# Substitutions in an antibody Fv directed at a KTSC domain-containing protein

The starting design was an antibody Fv modelled against the strands and an adjoining loop of a KTSC domain-containing protein from Burkholderiaceae. Binding was never measured, and every structure and outcome described here is a computed prediction.

Target sequence: MSKITEAEFSDAAKNNAIKHASVVRTDKGYLFVVELSWKEGLHTLYTFRNEPRTWASLDRMMNYFEKHDLNVSVITLQWKPKS

Starting design: VH: EVQLVESGGGLVQPGGSLRLSCAASGFTFSDEDMNWVRQAPGKGLEWVGEIRNIFPGYTTHYAESVKGRFTISRDDSKNSLYLQMNSLKTEDTAVYYCARLIRMAVFGGFEPKSRLPWGQGTTVTVSS VL: DIVMTQTPLSLSVTPGQPASISCKSSQSLLQLKGHYYLNWVLQKPGQSPQRLIYYLSKRDSGVPDRFSGSGSGTDFTLKISRVEAEDVGVYYCMQRLNGYTFGQGTKLEIK

Numbering is sequential along each chain. Antibody residues are marked HC (heavy chain) or LC (light chain), and unmarked residues belong to the target.

CDR-H2 lay against the target strands, reaching His20, Ser22, Leu42, Thr76 and Gln78, and formed a salt bridge to Glu35. CDR-H3 paired its backbone with Gly41 and Leu42, while the light chain gathered around the loop from Ser37 to Glu40. HC Asp33 and LC Arg96 sat near target residues of their own charge, Glu35 and Lys19 respectively.

## 1. HC M104Q, HC F107V and LC Q31L

In CDR-H3, HC Met104 had rested against Glu35, Gly41 and Leu42, pairing its backbone with the last, and HC Phe107 had touched Met1. LC Gln31, in CDR-L1, had hydrogen-bonded to Ser37. With glutamine, valine and leucine in their respective places, the mutant scored below the starting design. It could not be placed reliably on the target, and no single substitution could be blamed.

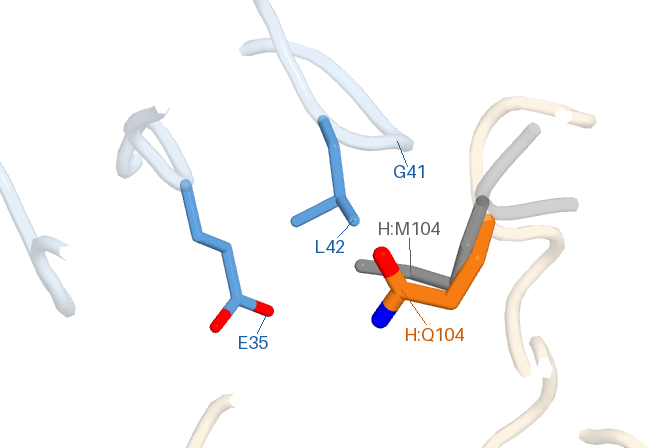
HC M104Q beside Glu35, Gly41 and Leu42, with the old side chain in gray, the new one in orange and target residues in blue. Throughout, dashed lines are the polar contacts of just the one model drawn; only those that persist from model to model count as bonds in the text.

## 2. HC R52K

Lysine replaced HC Arg52, the CDR-H2 residue that formed the salt bridge with Glu35. The predicted effect was negative. The mutant's position on the target was uncertain, but since the charge was preserved, arginine's reach or its broad guanidinium group may have mattered.

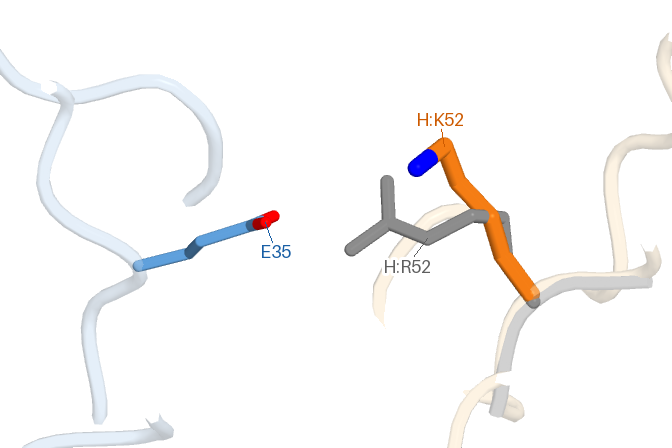
HC R52K with target Glu35, the mutant laid onto the earlier design's pose.

## 3. LC Y55N

LC Tyr55 in CDR-L2, which lay against Trp38, Lys39 and Glu40, became asparagine. This mutant was a poorer predicted binder than the starting design. No dependable arrangement of the complex emerged, though asparagine may simply have been too short to reach the target loop.

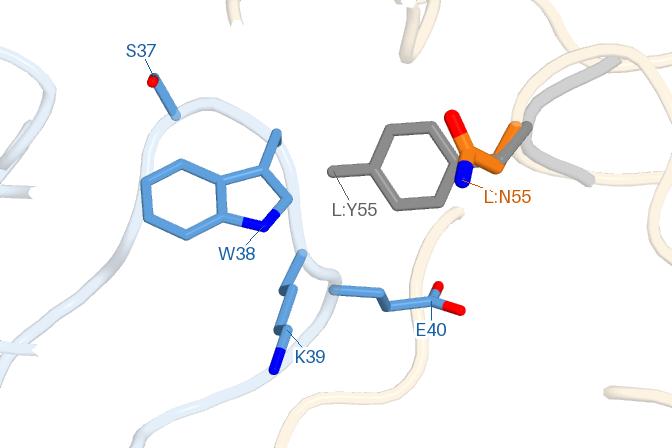
LC Y55N with target Ser37, Trp38, Lys39 and Glu40.

## 4. LC K33R

Arginine was substituted for LC Lys33, a CDR-L1 residue with no consistent target contact. The mutant was expected to be a weaker binder, and the starting design remained the working design. Its placement was again unreliable, and the contacts offered no explanation.

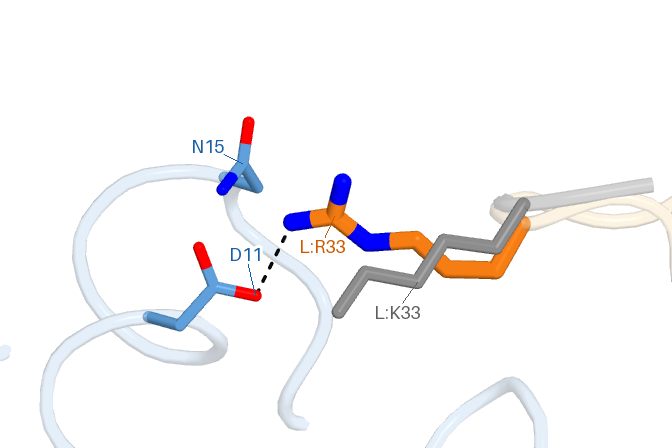
LC K33R with target Asp11 and Asn15.

## 5. HC P56L, HC F107G and LC L32Y

These substitutions fell in CDR-H2, CDR-H3 and CDR-L1, where HC Pro56 had touched His20, HC Phe107 had touched Met1 and LC Leu32 had touched Trp38. The mutant scored far above the starting design and became the working design, carrying all three forward.

HC Leu56 kept His20 and added Leu42, whereas HC Gly107 only grazed Met1. LC Tyr32 kept Trp38, reached Asn15 and Ala17, and hydrogen-bonded to Asp11 on the target helix. Elsewhere, packing was lost between HC Phe55 and Val33 and between LC Gln31 and Ser37. Added nonpolar contact on the strands and a new hold on the helix were both plausible sources of the gain, but their shares could not be separated.

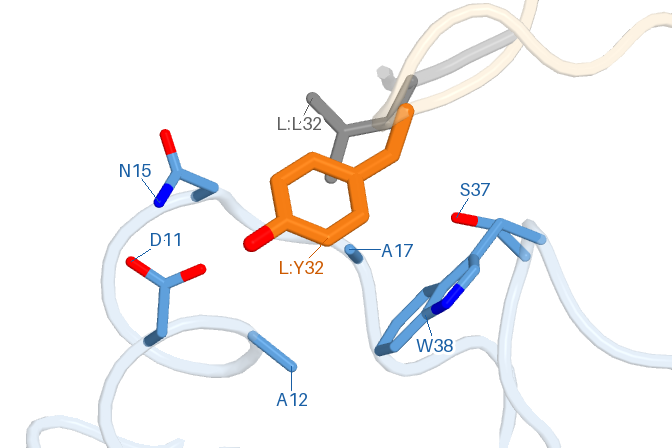
LC L32Y with target Asp11, Ala12, Asn15, Ala17, Ser37 and Trp38.

## 6. HC M104V

Valine replaced HC Met104, which in the working design contacted Gly41 and Leu42 and paired with the Leu42 backbone. The predicted effect was negative. HC Val104 still touched Leu42 but lost Gly41 and the backbone hydrogen bond, and CDR-H2 lost contacts with Thr76 and Gln78. A short, β-branched side chain probably fitted less well than flexible methionine, unsettling the neighbouring loop too.

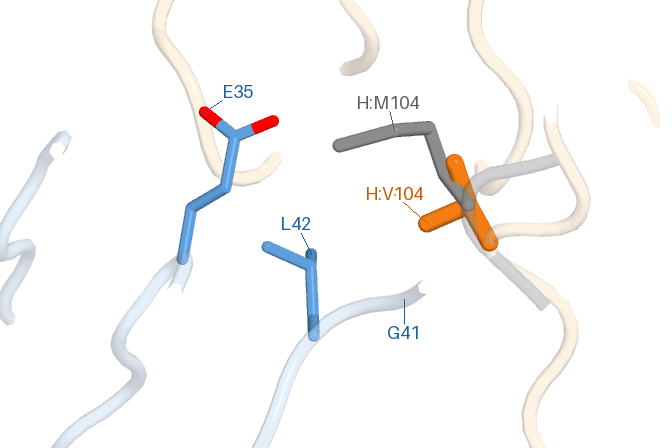
HC M104V with target Glu35, Gly41 and Leu42.

## 7. HC R103G

This substitution removed the side chain of HC Arg103, a CDR-H3 residue whose backbone hydrogen-bonded to Glu40 and Gly41. The mutant scored below the working design. Both bonds survived and HC Phe55 regained Val33, so the contacts did not account for the decline. Glycine may have loosened the loop, or the positive charge may have been useful near acidic Glu40.

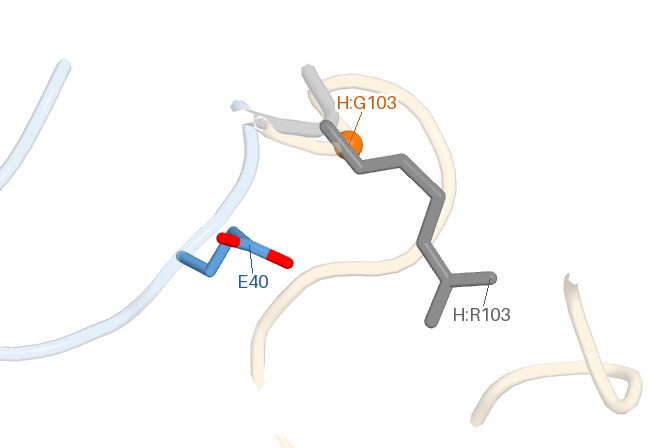
HC R103G with target Glu40.

## 8. HC F55V, HC L56S and HC I102K

In CDR-H2, HC Phe55 had contacted Met1, Val24, Leu42 and Gln78 while its backbone bonded to Ser22 and Thr76, and HC Leu56 had lain against His20 and Leu42. In CDR-H3, HC Ile102 had touched Glu40. Replacing all three gave a far poorer predicted binder.

HC Val55 kept the backbone bonds and touched Val33 and Leu42, HC Ser56 reached only His20, and HC Lys102 formed a salt bridge with Glu35. Reduced nonpolar cover on the strands was one possible cause, though the substitutions were not tested separately. The new salt bridge did not rescue the combination.

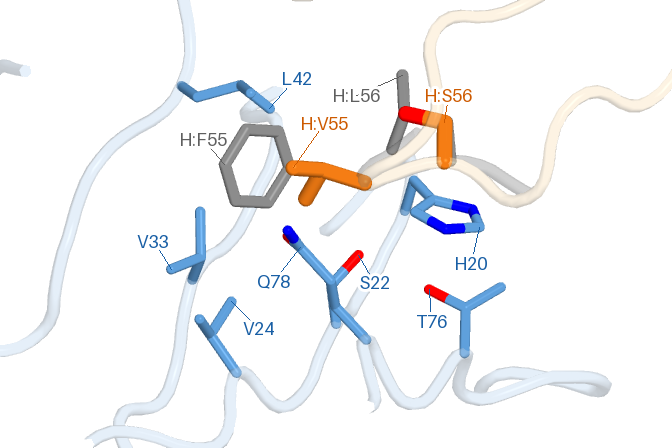
HC F55V and HC L56S with target His20, Ser22, Val24, Val33, Leu42, Thr76 and Gln78.

## 9. HC R52K

Lysine again replaced HC Arg52, this time in the working design from mutant 5, where the arginine still paired with Glu35. The mutant was expected to be a weaker binder. HC Lys52 made no salt bridge and only brushed His20, while HC Leu56 lost Leu42 and HC Ile102 lost Glu40. Together with mutant 2, this suggested that engaging Glu35 from here took arginine's geometry as well as its charge.

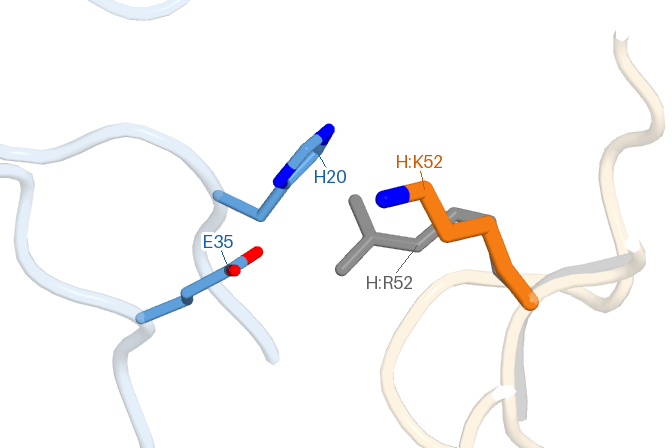
HC R52K with target His20 and Glu35.

## 10. LC Y55E

Glutamate replaced LC Tyr55, which lay across Trp38, Lys39 and Glu40 and hydrogen-bonded to the Lys39 backbone. The predicted effect was positive, and the substitution joined the working design.

LC Glu55 rested against Lys39 and hydrogen-bonded to the Glu40 backbone. LC Tyr32 gained packing against Asp11 and Ala12, and LC Gln31 met Trp38, although LC Lys33, LC Tyr37 and HC Ile102 gave up contacts with the target loop. Being longer than the asparagine of mutant 3 and negatively charged, glutamate may have reached the backbone while complementing Lys39. An aromatic ring was evidently not required.

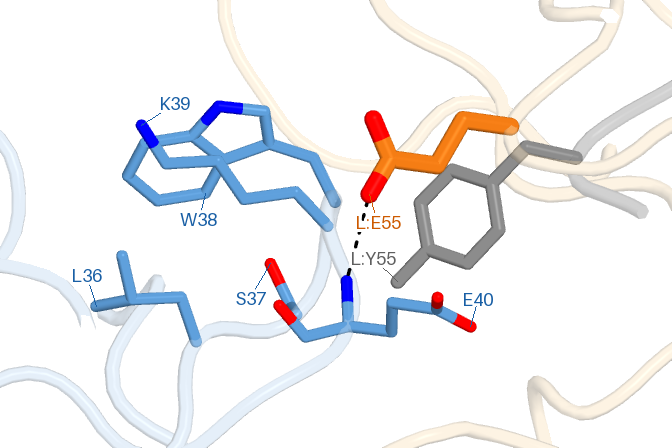
LC Y55E with target Leu36, Ser37, Trp38, Lys39 and Glu40.

## 11. HC N53Y

HC Asn53 in CDR-H2, which made only glancing contact with Leu42, became tyrosine. The mutant scored below the working design. HC Tyr53 settled against Leu42, but HC Leu56 lost its own contact there, and the backbone bond from HC Phe55 to Ser22 disappeared. The bulky ring appeared to win its place by displacing its neighbours.

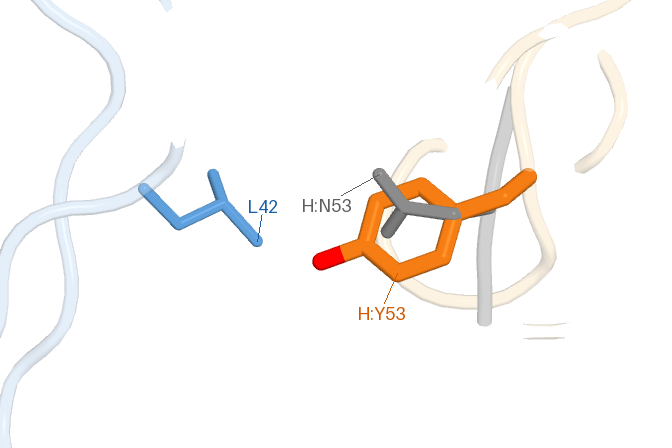
HC N53Y with target Leu42.

## 12. LC Y32N

Asparagine replaced LC Tyr32, which hydrogen-bonded to Asp11 and lay against Asp11, Ala12, Asn15, Ala17 and Trp38. The result was a poorer predicted binder. LC Asn32 kept Ala17 and bonded to Ser37 but no longer reached the helix or Trp38, and LC Tyr37 shifted from Lys39 and Glu40 to Ser37. Tyrosine's length and ring probably let it span helix and loop as a small amide could not.

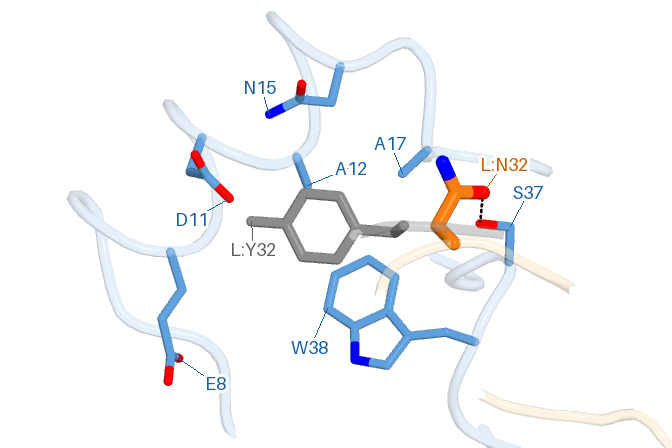
LC Y32N with target Glu8, Asp11, Ala12, Asn15, Ala17, Ser37 and Trp38.

## 13. HC L56H

HC Leu56, seated against His20 and Leu42, was changed to histidine. The predicted effect was strongly negative. HC His56 kept His20 but traded Leu42 for Glu35, to which it hydrogen-bonded. A polar ring seemed to suit this site much less well than an aliphatic side chain, even with a bonding partner available.

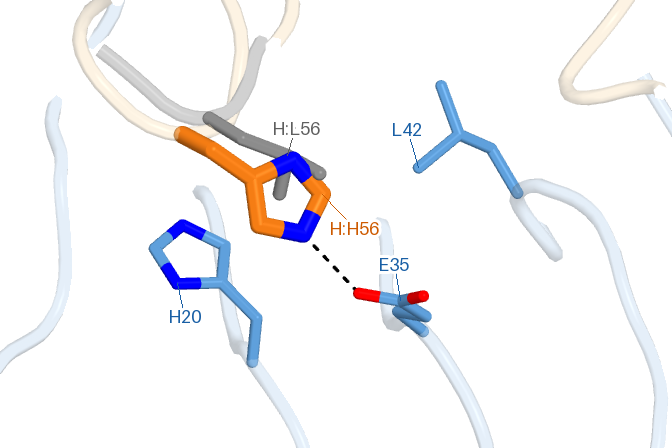
HC L56H with target His20, Glu35 and Leu42.

## 14. HC F55Y

This substitution added a hydroxyl to HC Phe55, which touched Met1, Val24 and Leu42 and bonded through its backbone to Ser22 and Thr76. The mutant scored about level with the working design and was not carried forward. HC Tyr55 preserved those contacts, touched Gln78 and hydrogen-bonded to Lys80. The new bond may have done little more than replace bonds to water.

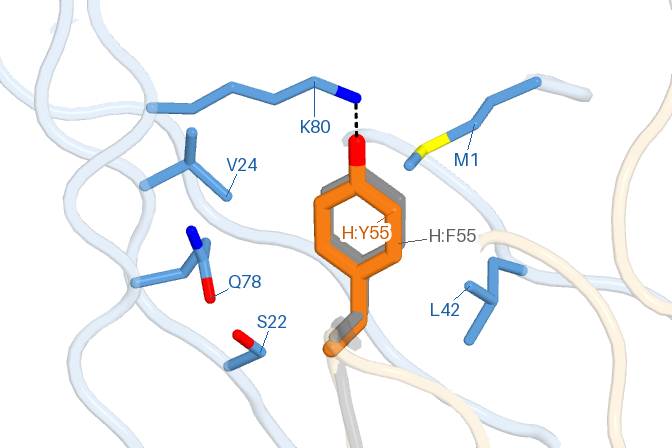
HC F55Y with target Met1, Ser22, Val24, Leu42, Gln78 and Lys80.

## 15. HC F55T

Threonine replaced the same HC Phe55, removing the ring that lay against Met1, Val24 and Leu42. The mutant was expected to be a stronger binder and became the working design.

HC Thr55 gave up Met1 and Val24, retained Leu42 and the backbone bonds to Ser22 and Thr76, and hydrogen-bonded to Gln78. Backbone placement and a well-positioned hydroxyl therefore seemed to matter more than bulk. The similarly shaped valine of mutant 8 lacked that hydroxyl, but its accompanying substitutions prevented a direct comparison.

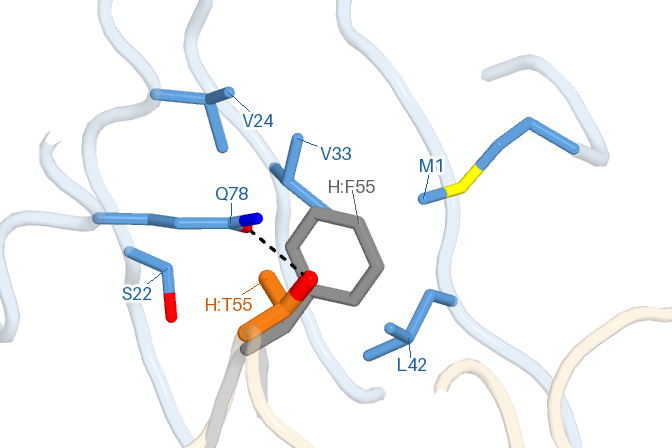
HC F55T with target Met1, Ser22, Val24, Val33, Leu42 and Gln78.

## 16. HC L56H

Histidine again replaced HC Leu56, which now followed HC Thr55 and still contacted His20 and Leu42. The mutant scored far below the working design. HC His56 kept both contacts and bonded to Glu35, while HC Ile54 lost Gln78 and HC Thr55 lost its backbone bond to Ser22. Loss of Leu42 thus could not explain both histidine results. In each, the polar ring may have been costly to bury or may have disturbed the charged groups around Glu35.

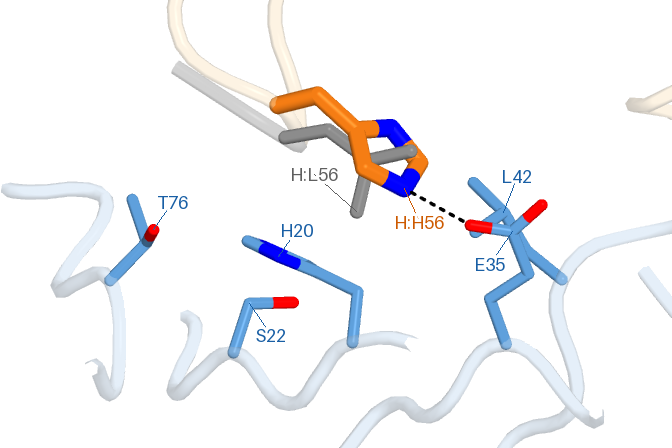
HC L56H with target His20, Ser22, Glu35, Leu42 and Thr76.

## The final design and the target's preferences

Mutant 15 was the best design overall and a far better predicted binder than the start, with a confidently modelled interface. It carried HC F55T, HC P56L, HC F107G, LC L32Y and LC Y55E.

Final design: VH: EVQLVESGGGLVQPGGSLRLSCAASGFTFSDEDMNWVRQAPGKGLEWVGEIRNITLGYTTHYAESVKGRFTISRDDSKNSLYLQMNSLKTEDTAVYYCARLIRMAVGGGFEPKSRLPWGQGTTVTVSS VL: DIVMTQTPLSLSVTPGQPASISCKSSQSLLQYKGHYYLNWVLQKPGQSPQRLIYELSKRDSGVPDRFSGSGSGTDFTLKISRVEAEDVGVYYCMQRLNGYTFGQGTKLEIK

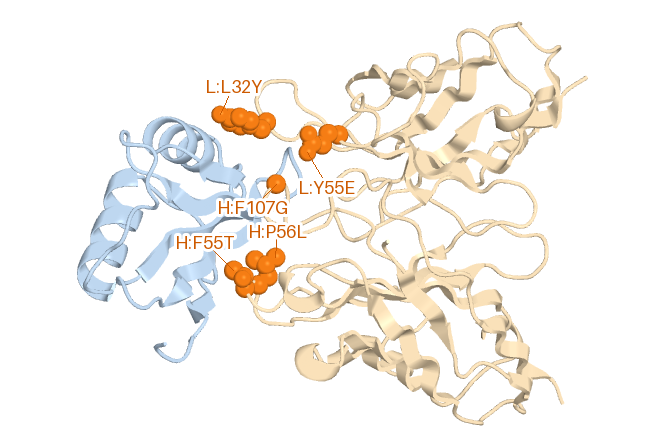
The whole final complex, with the target in pale blue, the binder in pale orange and side chains that differ from the start as orange spheres.

On the target strands, the predictions favored arginine at HC 52 to pair with Glu35, and aliphatic leucine at HC 56 against His20 and Leu42. At HC 55 they favored small, polar threonine, which bonded to Gln78 while its backbone held Ser22 and Thr76. In CDR-H3 they favored keeping HC Arg103 and flexible HC Met104, whose backbones ran along Glu40 to Leu42. Glycine at HC 107 was compatible with this interface but was never tested alone.

On the helix and loop, they favored a long, hydrogen-bonding aromatic residue at LC 32, bridging Asp11 and Trp38, and glutamate at LC 55 beside Lys39.

Among single substitutions, the predictions weighed most heavily against histidine at HC 56. They also disfavored a bulky ring at HC 53, glycine at HC 103, valine at HC 104, asparagine at LC 32 or LC 55, and exchanges between lysine and arginine at HC 52 or LC 33. An added hydrogen bond or salt bridge was not in itself enough to improve predicted binding, and had to be weighed against the fit of the side chain and its neighbours.